# Variants of a minibinder against the flagellar chaperone FliS

The target is FliS, a flagellar secretion chaperone from the Terrabacteria group.

Target sequence: MTMGTNAQRSRYNRDAVLSATPVRLLTMLYDRLLLDLNRAEAAQQRQDWQMASDNLIHAQAIVSELSTSLNVDAWDGGEGLFSLYTYVSTAMVSANTHRDPARTHECISLLEPLRLTWHEAAEMLPAAPAPVARLSGELGIG

Starting design: MSKEELKYLKKFLKRLLKYLEKTEKELKKKLSKKEFKHFKKYKKRVKKDAKNVDDPEVAEKYINQLENAFLPPEQAEEAALRVAKILFDDN

The two are predicted to dock like this:
Amino acid sequence: MTMGTNAQRSRYNRDAVLSATPVRLLTMLYDRLLLDLNRAEAAQQRQDWQMASDNLIHAQAIVSELSTSLNVDAWDGGEGLFSLYTYVSTAMVSANTHRDPARTHECISLLEPLRLTWHEAAEMLPAAPAPVARLSGELGIG
Amino acid sequence: MSKEELKYLKKFLKRLLKYLEKTEKELKKKLSKKEFKHFKKYKKRVKKDAKNVDDPEVAEKYINQLENAFLPPEQAEEAALRVAKILFDDN
């Protein structure tokens, strides 16, 4: 399966992230987090341990960012969410070091319904249009 | 608040509460006592707010919280740069 981007398009996709609203960033991080975890679980099932580890390490970097970026003072659920992120970070390390797809699946079970919840939040709030036309410079929506 | 925005807020709170209720038993086994206390306090607040979501002050609170919850406004540019690096600069 194609990972999707060359280096030049990666630079332009970075600019799109830099213009995204906070709730949009949250949905993007969760979408990638669950992609990483599903890929890791599938790799563990076929005993492709390098692929599993690469995806679990990247997933852990995403959870670390979620933990760091959480604004506990603005969100009255911040302490509870921080505790969840602490737990899944530890579980991802254990899933990788013990080659344990059940621990990976547990992380998916805990995080996937929350991903859906954040997408509902994104529908509720004003969202900036995707800056596709600006990056490409031609065929914008018309 | 428009009728459409209130509809999505109700759906958001119901989904969030369902999630918190579903995960509570597992997290009781996994979190420290202090961490689990924080989780339960949050669940209780969400349950209260879901009951009162038709109150415009409750609705406005959640819109403001969601707009600011992930990124502190004064740190949003730095956080966005880190997020872009994580999502696109793996190499």

All structures and binding changes here are computed predictions, with nothing measured at the bench. Target residues are labelled as such; all others belong to the binder.

The starting design has 91 residues in four helices. Helix 1 lays Phe12, Arg15 and Tyr19 along the target helix spanning Leu110 to Met124. Helices 2 and 3 meet the target loop around Trp75 and Asp76. Phe70, in the following binder loop, rests among target Leu25, Leu26 and Leu29, and helix 4 reaches target Val17, Arg32 and Glu65. This design is the first reference, and each variant is built on the reference current at the time.

## 1. Tyr19→Trp/Asn68→Ser/Phe70→Val

As I read the prediction, Tyr19→Trp/Asn68→Ser/Phe70→Val is a loss for binding. The variant cannot be placed reliably, so its contacts are unknown. In the reference, Tyr19 hydrogen-bonds to the backbone of target Leu110, Phe70 covers target leucines, and Asn68 hardly engages. Disturbing either aromatic site could explain the loss.

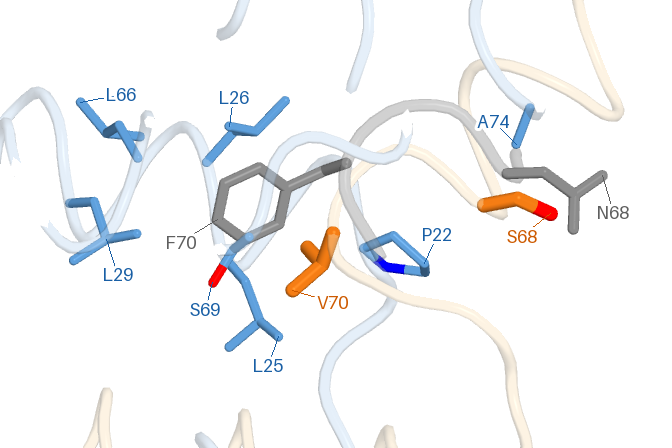
Phe70→Val and Asn68→Ser, with old side chains gray, new ones orange, and target residues including Leu25, Leu26, Leu29 and Ala74 blue. These views use one predicted model apiece and draw its polar contacts as dashes; the text goes by what most predictions agree on, which may be fewer bonds.

## 2. Glu35→Asp/Phe88→Tyr

According to the prediction, Glu35→Asp/Phe88→Tyr binds far better than the reference. In helix 2, the shorter Asp35 adds a hydrogen bond to target Ser83, which glutamate only leaned against. In helix 4, Tyr88 stays on target Asn13 and Val17 but leaves target Arg14. A better-placed carboxylate may help, though neither replacement is tested alone. This variant becomes the reference.

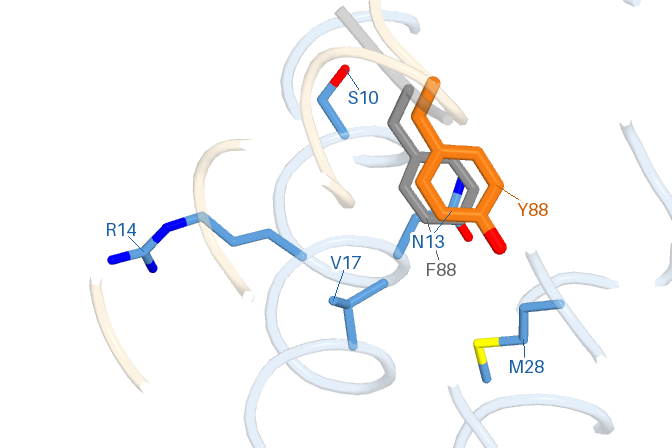
Phe88→Tyr beside target Asn13, Arg14 and Val17.

## 3. Leu9→Phe/Tyr19→Phe/Lys30→Ile

On this prediction, Leu9→Phe/Tyr19→Phe/Lys30→Ile would make binding weaker. All lie in helix 1. Phe9 meets target Met124 as leucine did. Phe19 still covers target Pro113 and Leu114 but lacks the hydroxyl that bonded to target Leu110, while Ile30 gives up a salt bridge to target Glu106. Either polar loss may matter, and the reference stays.

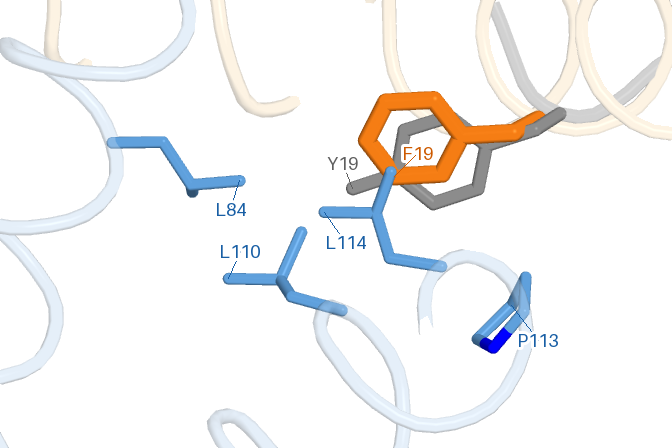
Tyr19→Phe beside target Leu110, Pro113 and Leu114.

## 4. Lys11→Asn/Leu87→Met

In the model, Lys11→Asn/Leu87→Met looks like a far worse binder than the reference. Short, neutral Asn11 scarcely reaches target Glu120, the lysine's salt-bridge partner. Met87 retains the leucine's contacts with target Met28, Leu29 and Arg32, although its flexibility may carry a cost. A backbone hydrogen bond between Leu71 and target Ser69 also disappears.

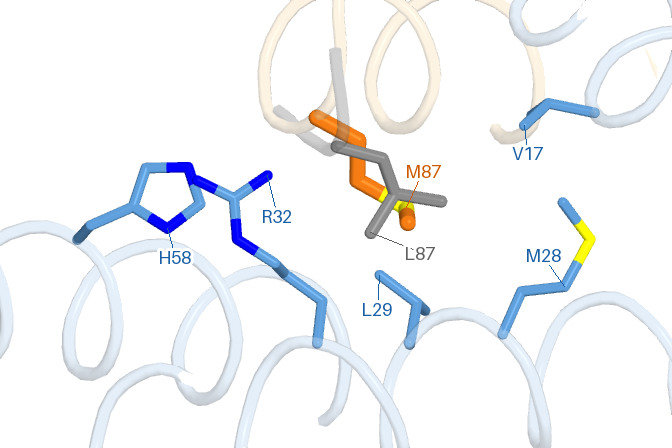
Leu87→Met among target Met28, Leu29 and Arg32.

## 5. Tyr8→Leu/Arg45→Lys

The calculations indicate that Tyr8→Leu/Arg45→Lys favors complex formation. Leu8 still lies against target Glu123 and Met124, and Lys45 preserves the salt bridge to target Asp76, so the direct contacts do not explain the gain. Elsewhere, Gln65 gains a hydrogen bond to the backbone of target Asp76, while Lys11 loses its salt bridge. Both replacements carry forward.

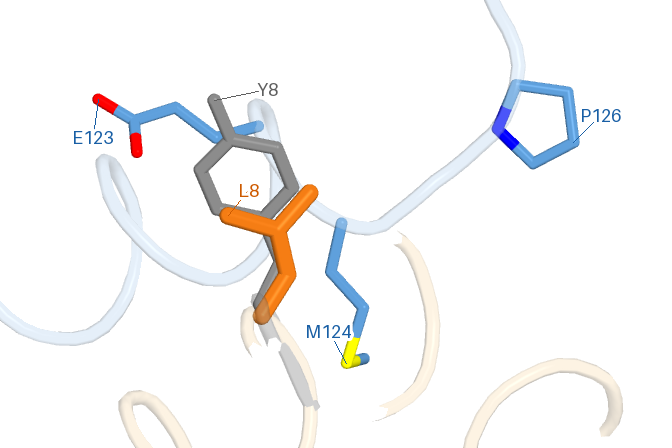
Tyr8→Leu beside target Glu123 and Met124.

## 6. Tyr42→Asn/Tyr88→Thr

The predicted grip of Tyr42→Asn/Tyr88→Thr on the target loosens. In helix 2, Asn42 bonds to the backbone of target Asp76 but abandons target Trp75. Thr88 touches target Ser10 in place of target Val17. Both small polar residues probably cover less nonpolar surface than the rings did.

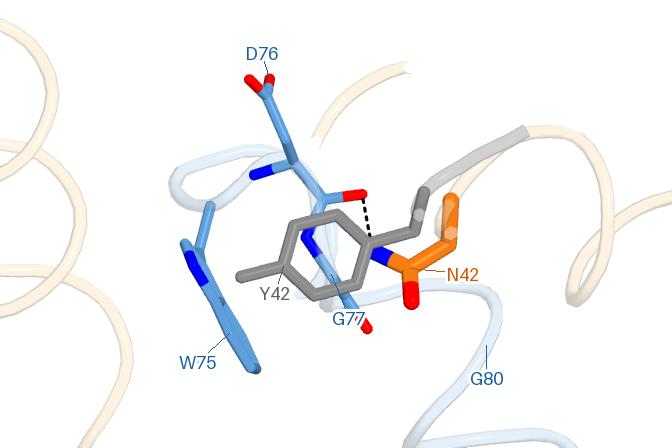
Tyr42→Asn beside target Trp75, Asp76 and Gly77.

## 7. Asp35→His/His38→Tyr

The way I see it, Asp35→His/His38→Tyr is a non-event for predicted binding. His35 and Tyr38 remain against target Ser83 and Glu79, respectively, but both hydrogen bonds vanish. This cautions against crediting the Asp35 bond alone for the gain in variant 2. The reference is unchanged.

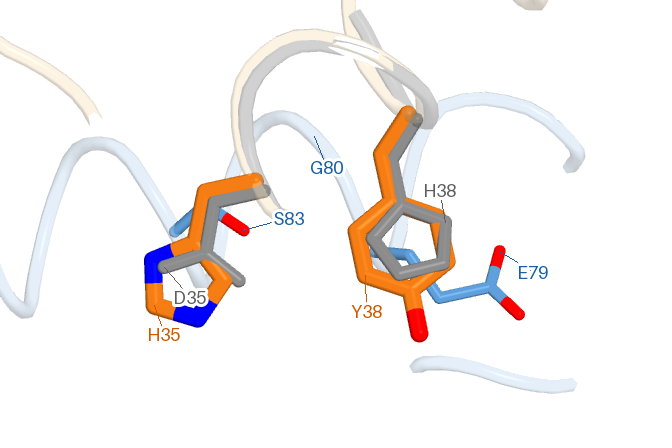
Asp35→His and His38→Tyr near target Glu79, Gly80 and Ser83.

## 8. Leu16→Gln/Tyr88→Leu

The Leu16→Gln/Tyr88→Leu variant is predicted to bind worse than the reference. Gln16 still meets target Thr117 but puts an amide where a hydrocarbon sat. Leu88, like threonine before it, exchanges target Val17 for target Ser10. That repetition suggests a ring spans this site better, though position 88 never changes alone.

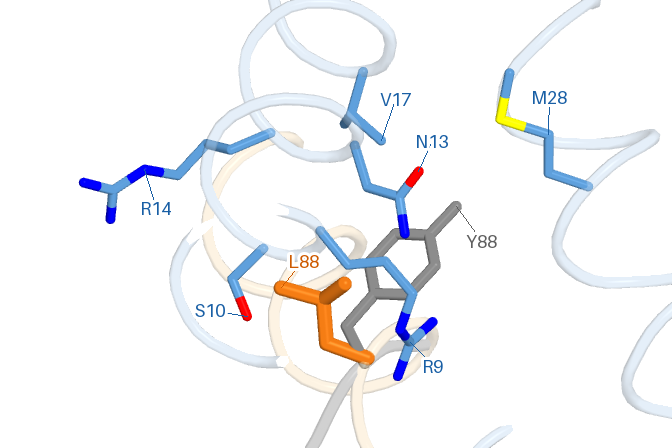
Tyr88→Leu beside target Ser10, Asn13 and Val17.

## 9. Lys30→Asn/Phe70→Met

By this calculation, Lys30→Asn/Phe70→Met would weaken binding. Asn30 hydrogen-bonds to target Tyr87 but forfeits the salt bridge to target Glu106. Met70 keeps target Leu26, yet trades target Leu70, Trp75 and Trp118 for target Pro22 and Ser69. A flexible chain may be a poor substitute for a ring beside those tryptophans.

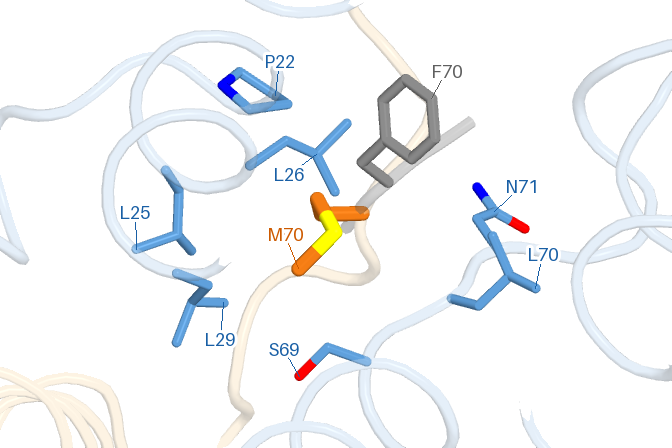
Phe70→Met near target Pro22, Leu26, Ser69 and Leu70.

## 10. Gln65→His/Ile86→Trp

As modelled, Gln65→His/Ile86→Trp looks like a worse binder than the reference. In helix 3, His65 stays against target Trp75 but loses the hydrogen bonding to target Asp76. In helix 4, Trp86 shifts from target Ile62 to target Ala61 and bonds to target Glu65. That new bond apparently fails to offset the other changes.

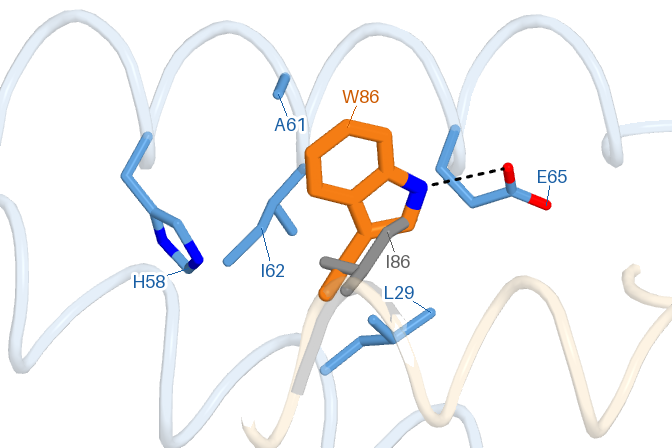
Ile86→Trp beside target His58, Ala61, Ile62 and Glu65.

## 11. Phe12→Asp/Arg82→Lys/Leu87→Val

The calculations indicate that Phe12→Asp/Arg82→Lys/Leu87→Val strongly disfavors complex formation. Phe12 covered target Thr117, Ala121 and Met124; Asp12 instead brings a negative charge near target Glu120, and the binder shifts on the target. Lys82 keeps the salt bridge to target Glu65, and Val87 keeps the leucine's partners. Position 12 is therefore the likeliest cause, though it is not isolated.

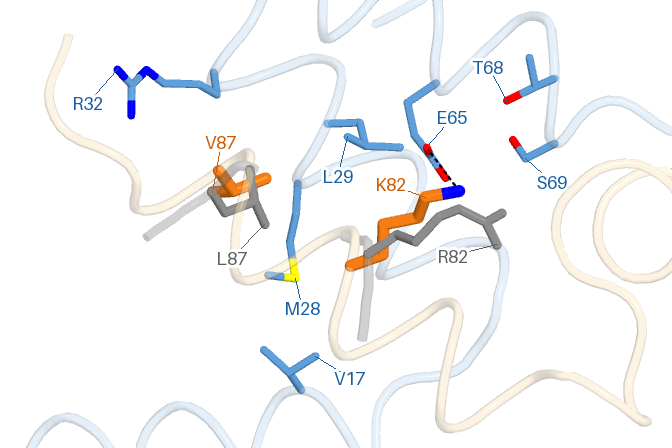
Leu87→Val and Arg82→Lys with target Met28, Leu29, Arg32 and Glu65.

## 12. Leu16→Tyr/Asn68→Thr/Asp90→Tyr

The computed grip of Leu16→Tyr/Asn68→Thr/Asp90→Tyr loosens sharply. Tyr16 reaches beyond target Thr117 to target Trp75, Leu114 and Trp118. Thr68 loses a backbone hydrogen bond to target Asn71, and position 90 has no stable partner before or after. The tyrosine at 16 may crowd the interface, or branched threonine may distort the end of helix 3.

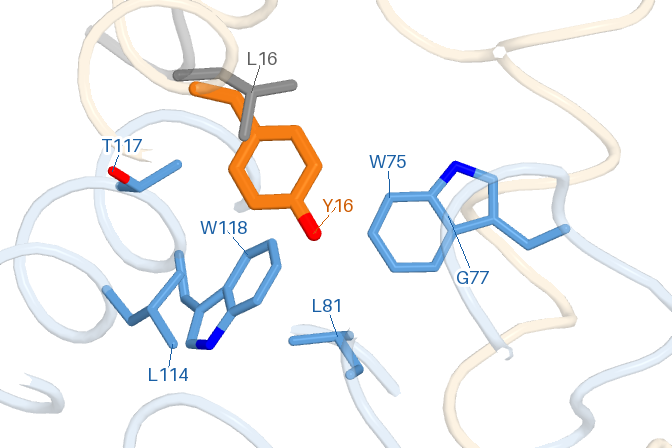
Leu16→Tyr among target Trp75, Leu114, Thr117 and Trp118.

## 13. Leu8→Tyr/Lys11→Asn/Asp35→Gln

I read Leu8→Tyr/Lys11→Asn/Asp35→Gln as a large loss for predicted binding. The restored Tyr8 touches only target Met124, Gln35 lacks the hydrogen bond to target Ser83, and Asn11 falls almost out of reach of target Glu120. Both variants containing Asn11 fare badly, which casts suspicion on it without proving it responsible.

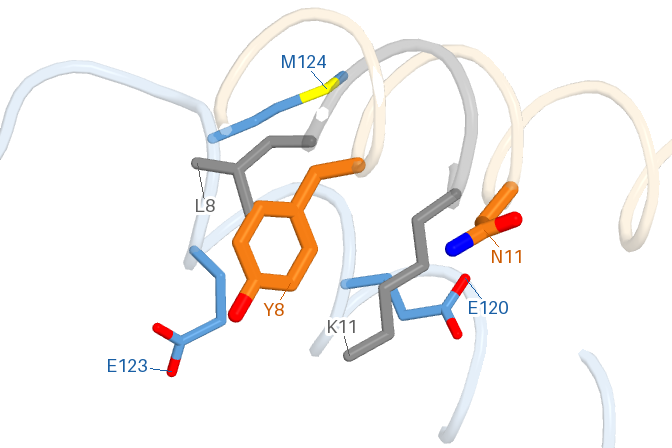
Leu8→Tyr and Lys11→Asn beside target Glu120, Glu123 and Met124.

## 14. Glu26→His/Tyr42→Trp/Leu71→Phe

According to the prediction, Glu26→His/Tyr42→Trp/Leu71→Phe binds better than the reference. In helix 1, His26 turns a like-charge encounter with target Glu106 into a hydrogen bond. Trp42 loses the tyrosine's hydrogen bond to target Trp75 but stays against it and extends to target Gly80 and Leu81. In the loop, Leu71 touched only target Pro22, whereas Phe71 adds target Leu25, Leu26 and Leu29 and a backbone hydrogen bond with target Ser69. Reduced repulsion and fuller hydrophobic burial may both contribute. All three replacements carry forward.

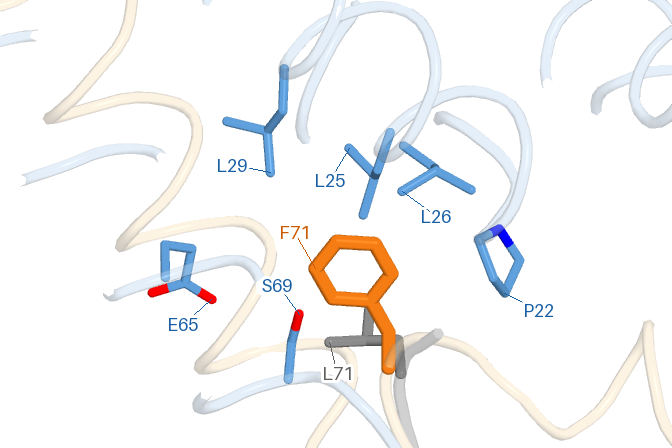
Leu71→Phe among target Pro22, Leu25, Leu26, Leu29 and Ser69.

## 15. Lys11→Arg/Tyr62→Phe

On this prediction, Lys11→Arg/Tyr62→Phe would leave binding about the same. Arg11 lies along target Glu120 as lysine did, suggesting that either long, positive chain serves. In helix 3, Phe62 loses the hydrogen bond to target Trp75 with no evident net cost. The reference stays.

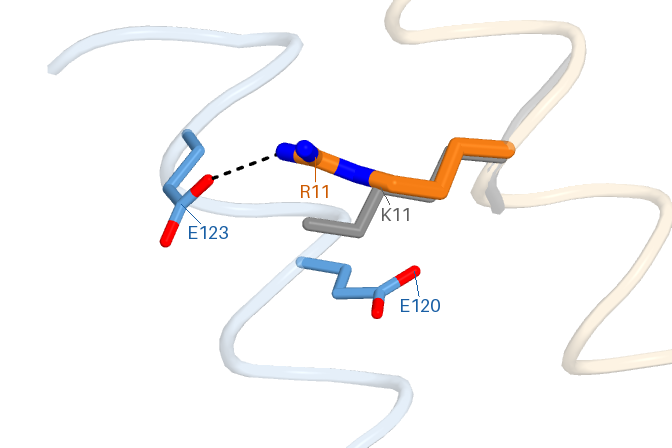
Lys11→Arg beside target Glu120 and Glu123.

## 16. Leu8→Phe/Leu16→Val/Tyr19→Leu

In the model, Leu8→Phe/Leu16→Val/Tyr19→Leu looks like a far worse binder than the reference. Phe8 keeps target Met124, but the shorter Val16 only grazes target Thr117. Leu19 loses target Leu110, hydrogen bond included. Together, the smaller side chains probably leave this face of helix 1 underfilled.

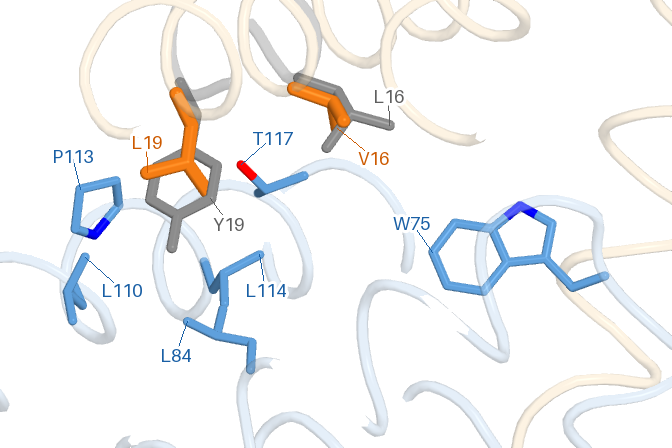
Tyr19→Leu and Leu16→Val near target Leu110, Pro113, Leu114 and Thr117.

## The final design and what the target favors

Variant 14 is the best design, predicted to bind far better than the start and modelled with a confident interface. It carries Tyr8→Leu/Glu26→His/Glu35→Asp/Tyr42→Trp/Arg45→Lys/Leu71→Phe/Phe88→Tyr.

Final sequence: MSKEELKLLKKFLKRLLKYLEKTEKHLKKKLSKKDFKHFKKWKKKVKKDAKNVDDPEVAEKYINQLENAFFPPEQAEEAALRVAKILYDDN

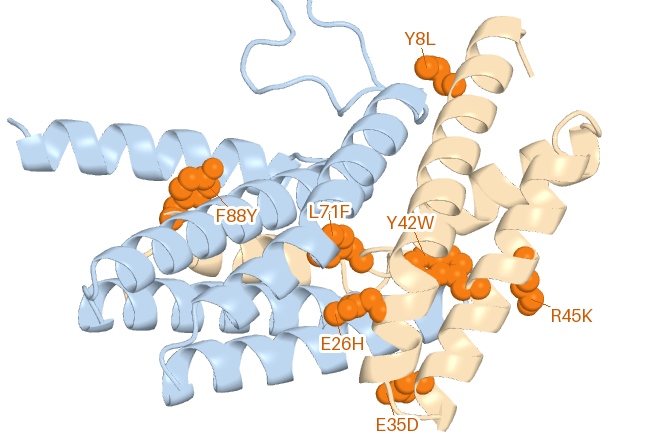
The final complex, with the target pale blue, the binder pale orange, and side chains that differ from the start as orange spheres.

Because replacements always come in groups, preferences at single positions are inferences. The predictions favor aromatic side chains across the interface: Phe12 against target Trp118 and Ala121, Tyr19 bonded to the backbone of target Leu110, Trp42 beside target Trp75, Phe70 and Phe71 around target Leu26, and Tyr88 on target Val17. Leucine suits positions 8, 16 and 87, and isoleucine suits 86.

Around these, the favored designs set long, positive side chains against target acids: positions 11 and 15 by target Glu120, 45 by target Asp76, and 82 by target Glu65. Histidine at 26 appears to suit target Glu106, while positions 35, 38 and 62 tolerate some change.

The predictions argue against an acid at 12, asparagine at 11, a marked size or polarity change at 16, replacing Tyr19, and removing the rings at 42, 70 or 88.